# Designing a minibinder against N-(5'-phosphoribosyl)anthranilate isomerase

The target was N-(5'-phosphoribosyl)anthranilate isomerase from Betaproteobacteria.

Target sequence: MGLLTNSPGRTRVKICGLKTPADVDAAVAAGVDAVGFVFYPPSPRAVTPNIAAALISRLPAGVDAVGLVVNATDAEFEAIRAATTITLWQFHGDESPEECERLAAEQPWMKAARIGAGFAFDDFSLQYRQANAFLLDALVEGYGGGGVPFDWSGIPQTWISANAPQVVLSGGLNVHNVGEAIACLHPCAVDVSSGVEISKGVKDHVLMRQFIEAVRAADASSSS

Starting binder: MVKLTREEKEQYKKLHRQLIRQFLEENAPEDADANDPDTFDELFERFREKYTYDAIVRELRARR

Predicted starting complex, target first:
Amino acid sequence: MGLLTNSPGRTRVKICGLKTPADVDAAVAAGVDAVGFVFYPPSPRAVTPNIAAALISRLPAGVDAVGLVVNATDAEFEAIRAATTITLWQFHGDESPEECERLAAEQPWMKAARIGAGFAFDDFSLQYRQANAFLLDALVEGYGGGGVPFDWSGIPQTWISANAPQVVLSGGLNVHNVGEAIACLHPCAVDVSSGVEISKGVKDHVLMRQFIEAVRAADASSSS
Amino acid sequence: MVKLTREEKEQYKKLHRQLIRQFLEENAPEDADANDPDTFDELFERFREKYTYDAIVRELRARR
């Protein structure tokens, strides 16, 4: 089934930045559709290809292993591909459409876009039209050091109507706001990282379950 | 948009890595570790605002 399966009334869920077997097992038990592994060494959420390979082996069929890269060199990308069984790539840096196509080859991929004031939605979706999905990264740094979610009502209605079946919404999502995001945008999937952490860098297995339950509740409300 | 050759793209990616590591080291708050996820997330957003694609391309060309 996987993250990018477009099923009406069934918003898919990705939990990103997993680093331990216990967290992977908890995400799977909670009913996640994809797990994200970060291959960006400057990030505290980063894993090595060998660690990721071991974690991916714990995933059942139907759960995507998402490889997140940021401006990886050709050698770095190929080392990840050689060591792991990534099923979906997430290009989160300045990668051109041509680079994404070349590096992913026959594998599916999504392109992340940082959404801010004046973002050119039509230009982005045209440039990256070969992507299997668009990941809208809406986290904006606010006063006090916390992330502030993007105002989803600012996405052009005509664009979201045309593109929602391939949109993965990310950035600042949590148990309390994901339902509204789904109701406003009807995305294919939602992505969460810090919103299911009890403390900095520590995943909370209860929050994982609660997040997925909130998604299911929103789907039930929207389908009627 | 400035197109880079494949060799220049590889140099860009290496420079990006050097710049983010330097930025994290220089800008981490005295009372926080740059490896702390909240600190990293804040600094990474500031990094992306300062080091846009065009800014990194300019830095790459200045190092010739």

Nothing was measured in a laboratory: every structure and outcome here was a computed prediction.

## Charged contacts of the helices and their connecting loop

The first design was K13V+E49D. The binder's Lys13, in helix 1, lay against target residues Asn71 to Thr73, hydrogen-bonded to the Ala72 backbone and paired with Glu99. Glu49, in helix 2, formed a salt bridge with the target's Arg114. Think of K13V+E49D as a predicted downgrade to binding. The binder shifted to a different pose, with Val13 against the target's Thr87 and Asp49 lacking a steady partner. Valine cannot supply lysine's polar contacts, though either substitution could have caused the shift. The starting binder remained the incumbent, the best design so far.

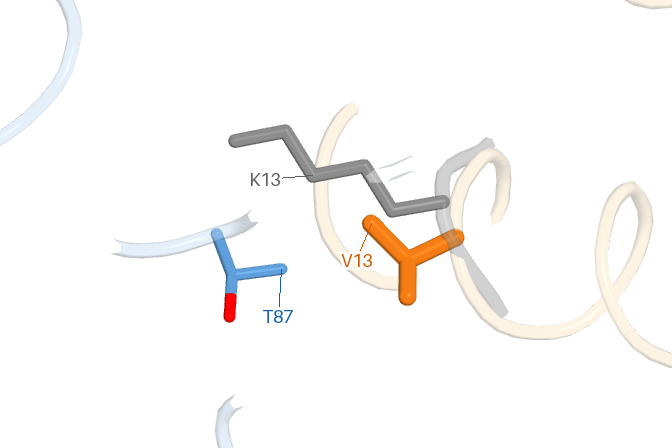
K13V near the target's Thr87, with the old binder laid onto the new pose, the old side chain gray, the new one orange and target residues blue. Each close-up shows one of several predicted models, with close polar atoms joined by dashes; only those that persist from model to model count as bonds in the text.

P37Y+D41G altered helix 2, where Pro37 rested on the target's Pro44, Lys200 and Gly201, and Asp41 paired with the target's Arg45. This variant probably bound far less strongly, by prediction, and was dropped. It could not be placed reliably on the target, so its contacts were unknown. Plausibly, tyrosine was too bulky, or glycine cost both a salt bridge and helix stability.

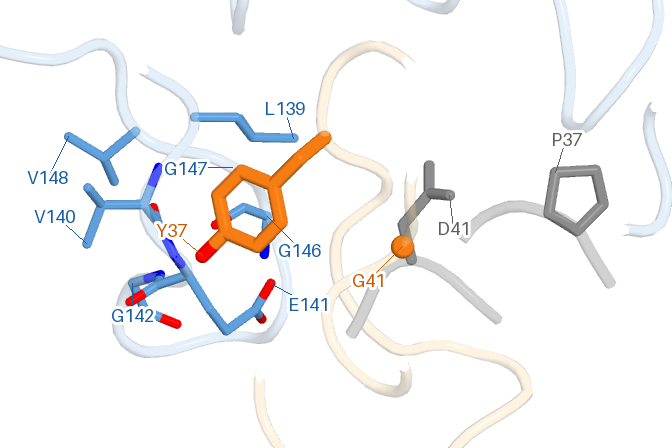
P37Y+D41G laid onto the earlier design's pose, with target residues Leu139 to Gly142 and Gly146 to Val148.

In K9R+D36E, the residues replaced were Lys9 of helix 1, which leaned on the target's Glu99, and Asp36 of the binder's loop, which paired with the target's Lys200. The modeled complex suggested that K9R+D36E tightened binding, and it became the incumbent. Arg9 formed a salt bridge with Glu99, while Glu36 had no lasting contact. Arginine's longer reach may have outweighed both the lost Lys200 pairing and a new closeness between the binder's Glu10 and the like-charged Glu99.

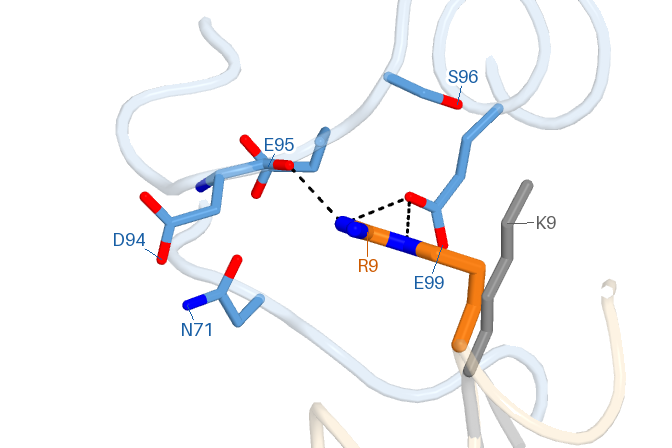
K9R with the target's Asn71, Asp94, Glu95, Ser96 and Glu99.

## Helix 2 and the loop before it

F40W enlarged the binder's Phe40, which sat on Pro42, Ser43 and Pro44 of a target loop. It amounted to a downgrade in predicted binding, and Phe40 stayed. Trp40 kept those contacts, reached the target's Tyr40 and hydrogen-bonded to the Pro42 backbone. These added contacts did not explain the loss, though the larger ring may have fitted less comfortably.

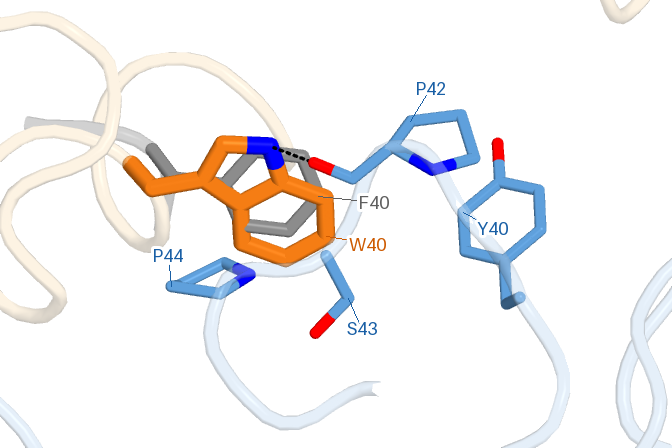
F40W with the target's Tyr40, Pro42, Ser43 and Pro44.

K14Q+R48K changed the binder's Lys14, which grazed the target's Thr73, and its Arg48, which lay against the target's like-charged Arg114. The variant was expected to bind about as strongly as the incumbent and was not adopted. Gln14 still grazed Thr73, and Lys48 still held a positive charge against Arg114, so the interface chemistry had apparently changed little.

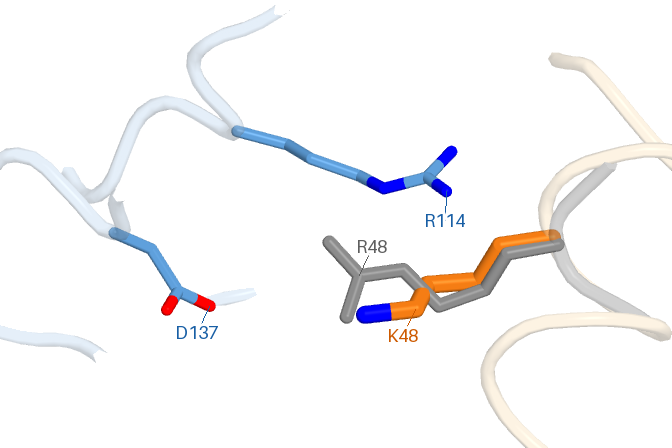
R48K with the target's Arg114 and Asp137.

D38R reversed the charge of the binder's Asp38, which touched the target's Lys200. The modeled complex suggested essentially unchanged binding, and Asp38 was retained. Arg38 only brushed the target's Tyr143 and Ser199. A position that accepted either charge probably contributed little.

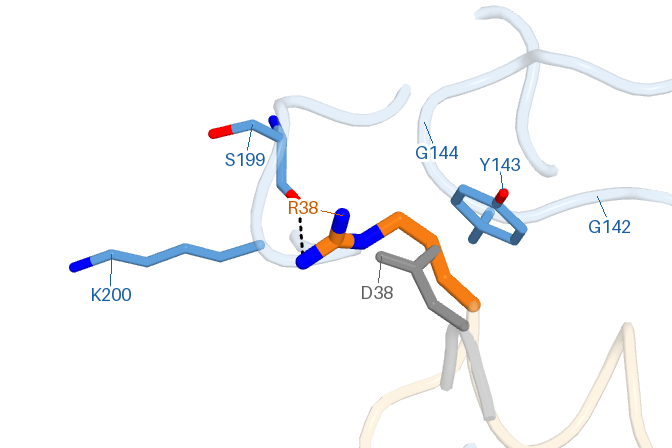
D38R with the target's Gly142, Tyr143, Gly144, Ser199 and Lys200.

N35E+F44Y replaced the binder's Asn35, a loop residue skimming the target's Pro44, and its Phe44, which rested on the target's Tyr40. Think of this pair as a predicted upgrade to binding; it became the incumbent. Glu35 had no steady partner, and Tyr44 stayed on Tyr40. Nearby, the binder's Arg48 gained a salt bridge with the target's Asp94, and its charge no longer crowded that of Arg114. This rearrangement may have helped, but neither substitution could be credited alone.

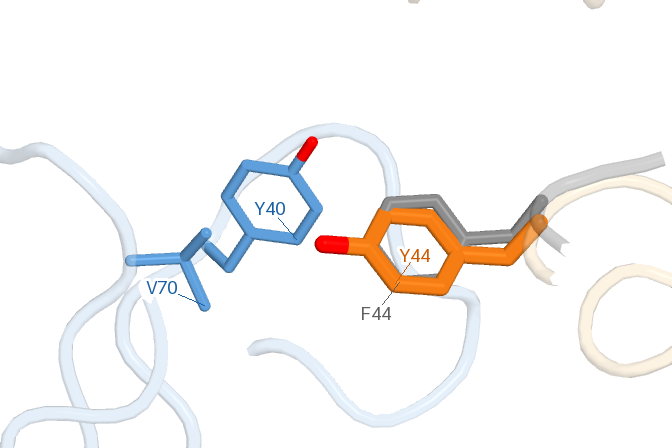
F44Y with the target's Tyr40 and Val70.

E36D restored aspartate in the binder's loop, where Glu36 had made no lasting contact. In the prediction, this variant probably bound more strongly, and it was carried forward. Asp36 made only glancing contact with the target's Pro44 and Lys200, so the shorter side chain may simply have suited the loop. The result also suggested that K9R had driven the earlier gain from K9R+D36E.

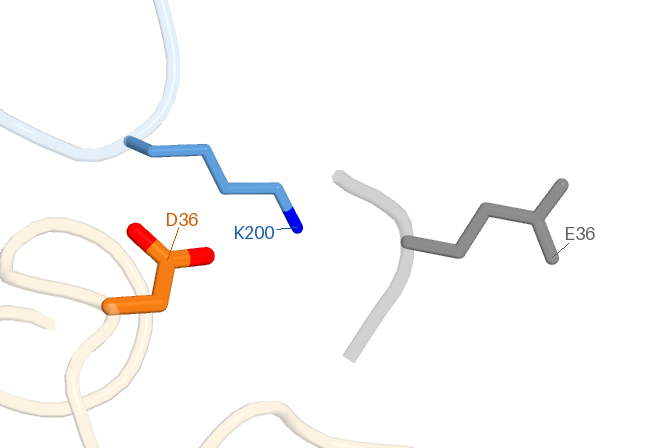
E36D near the target's Lys200, with the old binder laid onto the new pose.

F40W+R48Q changed two residues of helix 2. Phe40 covered the target's Tyr40 and Pro42 to Pro44, while Arg48 paired with the target's Asp94 and leaned on Arg114. The modeled complex suggested looser binding than the incumbent's, and the design was set aside. Trp40 again hydrogen-bonded to the Pro42 backbone, Gln48 kept only the Arg114 contact, and the binder's Pro37 left the target's Arg45. Given its earlier showing, tryptophan was the likelier cause.

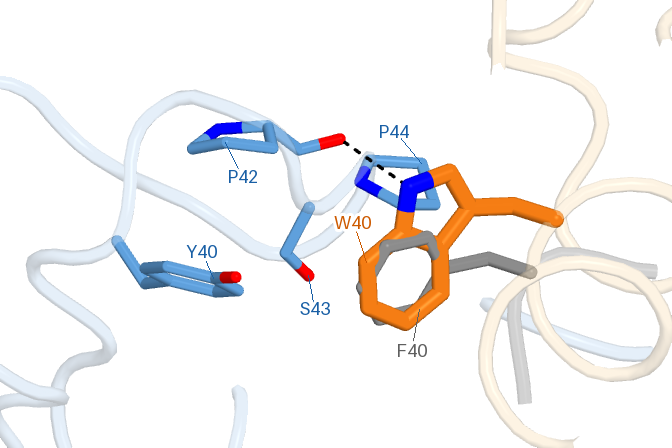
F40W, from F40W+R48Q, with the target's Tyr40 and Pro42 to Pro44.

## Around the target's Arg114 and Asp74

R48Q alone replaced the binder arginine that bridged to the target's Asp94 and lay against Arg114. It was best viewed as neutral for predicted binding, and Arg48 stayed. Gln48 hydrogen-bonded to Arg114, perhaps offsetting the missing salt bridge and losses elsewhere, including the hydrogen bond from the binder's His16 to the target's Tyr40. This pointed to Trp40 as the main liability in the preceding design.

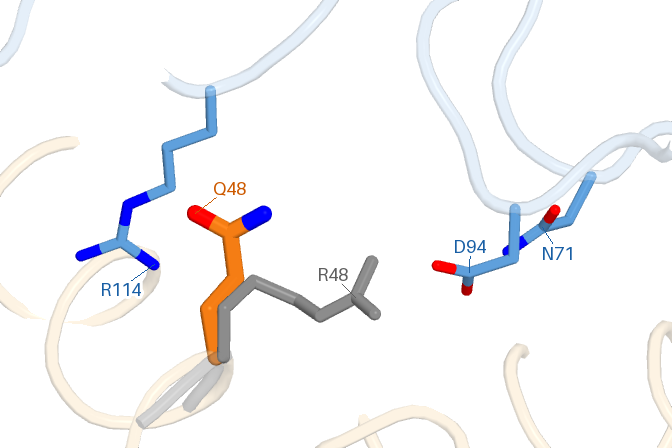
R48Q with the target's Asn71, Asp94 and Arg114.

K13R+E45K involved both contacting helices. The binder's Lys13 lay along target residues Asn71 to Thr73 and now paired with Asp74 as well as Glu99, while its Glu45 paired with the target's Arg114. The variant was predicted to bind far less strongly and was discarded. Arg13 preserved lysine's contacts, whereas Lys45 lost Arg114 and settled against the target's Leu139. The binder's Arg6 and Arg17 also lost some packing. Charge reversal opposite Arg114 was the likelier cause, although it was not tested alone.

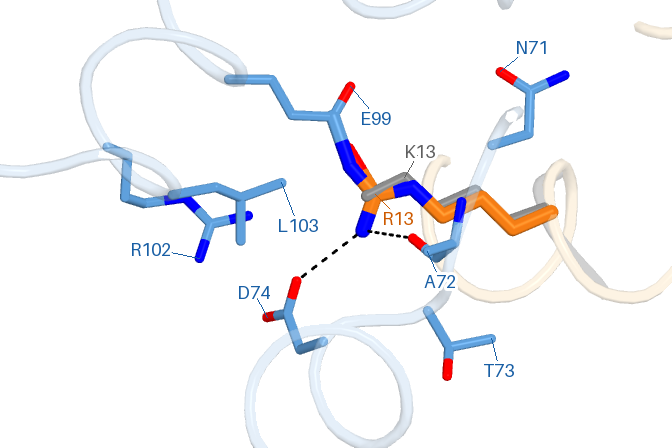
K13R with target residues Asn71 to Asp74, Glu99, Arg102 and Leu103.

L24A+R48E shortened the binder's Leu24, which just reached the target's Pro42, and made an acid of its Arg48, the partner of the target's Asp94. The modeled complex suggested much looser binding, so the incumbent stood. Ala24 lost steady contact, Glu48 formed a salt bridge with the target's Arg114, and the losses elsewhere matched those of the neutral R48Q. The contacts thus left the size of the drop unexplained. An acid near Asp94 may have been unfavorable, or Leu24 may have supported the binder's fold.

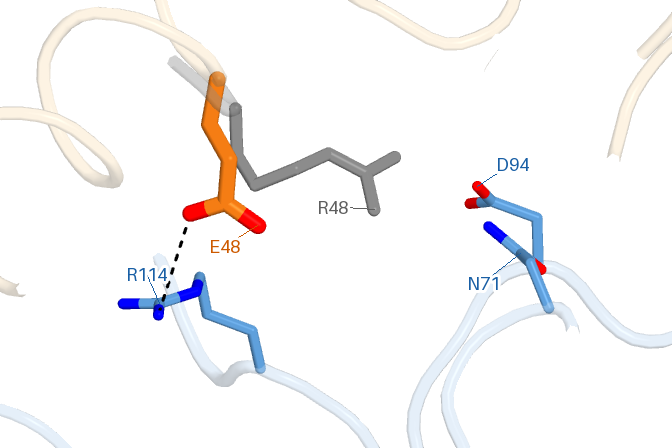
R48E with the target's Asn71, Asp94 and Arg114.

E49R reversed the charge of the binder's Glu49, which no longer had a steady target partner in the incumbent. Think of E49R as neutral for computed binding; it was not kept. Arg49 found no partner either, although the charge of the binder's Arg48 moved close to the target's Arg114. Position 49 apparently lay outside the working interface.

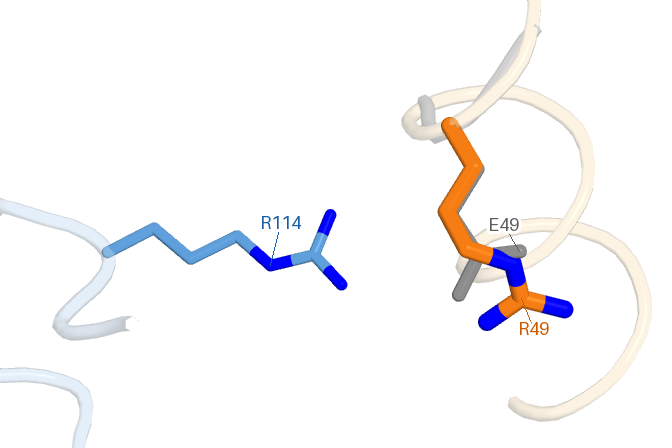
E49R with the target's Arg114.

E10S trimmed the binder's Glu10, which touched the target's Thr73 and Asp74 and hydrogen-bonded to the Asp74 backbone. The variant probably bound as strongly as the incumbent, by prediction, and Glu10 stayed. Ser10 made no lasting contact, and the binder's Arg48 again brought its charge near the target's Arg114. Relief of the repulsion between Glu10 and Asp74 may have balanced the lost contacts.

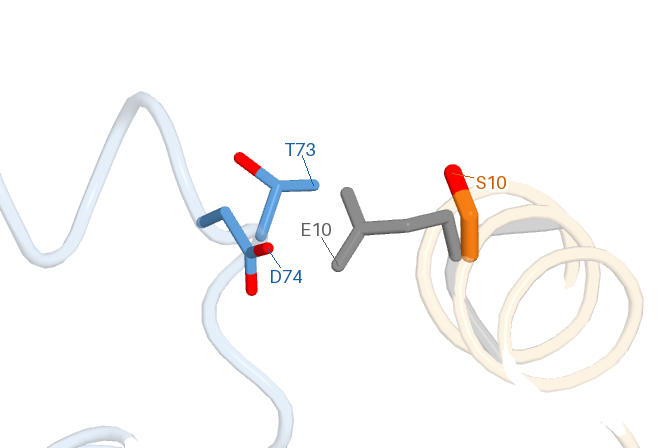
E10S with the target's Thr73 and Asp74.

## Around the target's Tyr40, Pro44 and Asp94

H16R+Y44F replaced the binder's His16, which lay against and hydrogen-bonded to the target's Tyr40 and Asn71, and its Tyr44, which also rested on Tyr40. Modeling suggested that the pair greatly loosened binding, and it was rejected. No dependable pose emerged from which to read contacts. Because earlier incumbents had docked with Phe44, suspicion fell mainly on Arg16, whose long, charged side chain was unlikely to mimic a compact histidine ring.

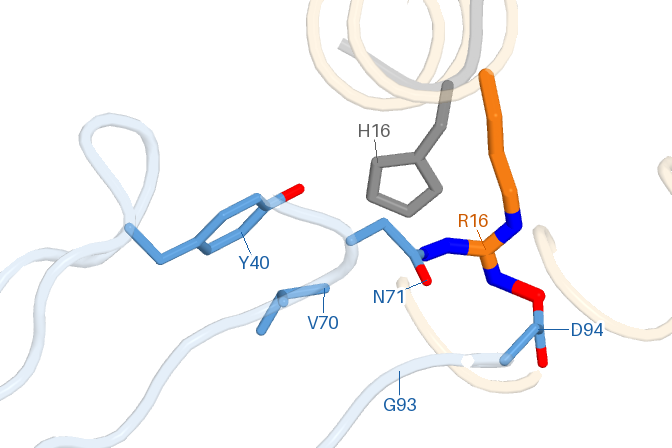
H16R with the target's Tyr40, Val70, Asn71, Gly93 and Asp94.

E35R+Y53L changed the binder's Glu35, by now lightly touching the target's Pro44, and Tyr53 of helix 3, which lay against the target's Asp94. The pair amounted to a predicted downgrade to binding and was not kept. Arg35 and Leu53 retained those contacts, but the binder's Pro37 lost the target's Arg45, and its Phe40 lost the target's Tyr40. Either substitution might have indirectly disturbed the seating of helix 2.

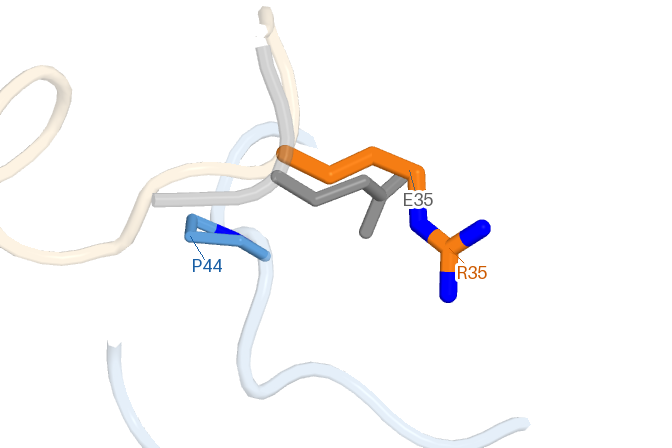
E35R with the target's Pro44.

## The whole interface

The best design overall was K9R+N35E+F44Y, with position 36 back at its original aspartate. It was predicted to bind far better than the starting binder, and its interface was modeled with confidence.

Final binder: MVKLTREEREQYKKLHRQLIRQFLEENAPEDADAEDPDTFDELYERFREKYTYDAIVRELRARR

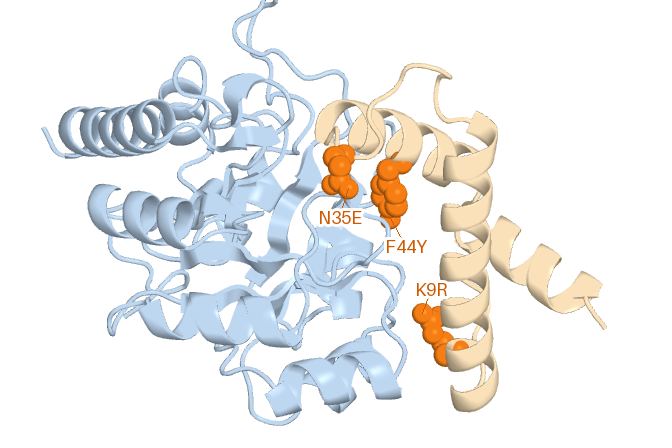
The final complex, with the target pale blue, the binder pale orange and the side chains changed by K9R+N35E+F44Y as orange spheres.

On helix 1, the predictions favored positive side chains facing the target's acids: Arg9 toward Glu99, and Lys13 toward Asp74 and Glu99. They also favored keeping the compact, hydrogen-bonding His16 against the target's Tyr40 and Asn71. The binder's Arg6, Arg17 and Ile20 made contacts too, but were never varied.

On helix 2, the predictions favored Pro37, Phe40 and Tyr44 as rings against the target's Tyr40 to Arg45 loop, with the acids Asp41 and Glu45 opposite the target's Arg45 and Arg114. Much of this evidence came from paired substitutions. In the binder's loop, aspartate was preferred over glutamate at position 36. Binder positions 10, 14, 38 and 49 could tolerate change, and position 48 accepted lysine or glutamine.

The predictions argued against tryptophan at binder position 40, despite its extra hydrogen bond. Less directly, they warned against valine at 13, arginine at 16, lysine at 45, and the pairs P37Y+D41G, L24A+R48E and E35R+Y53L.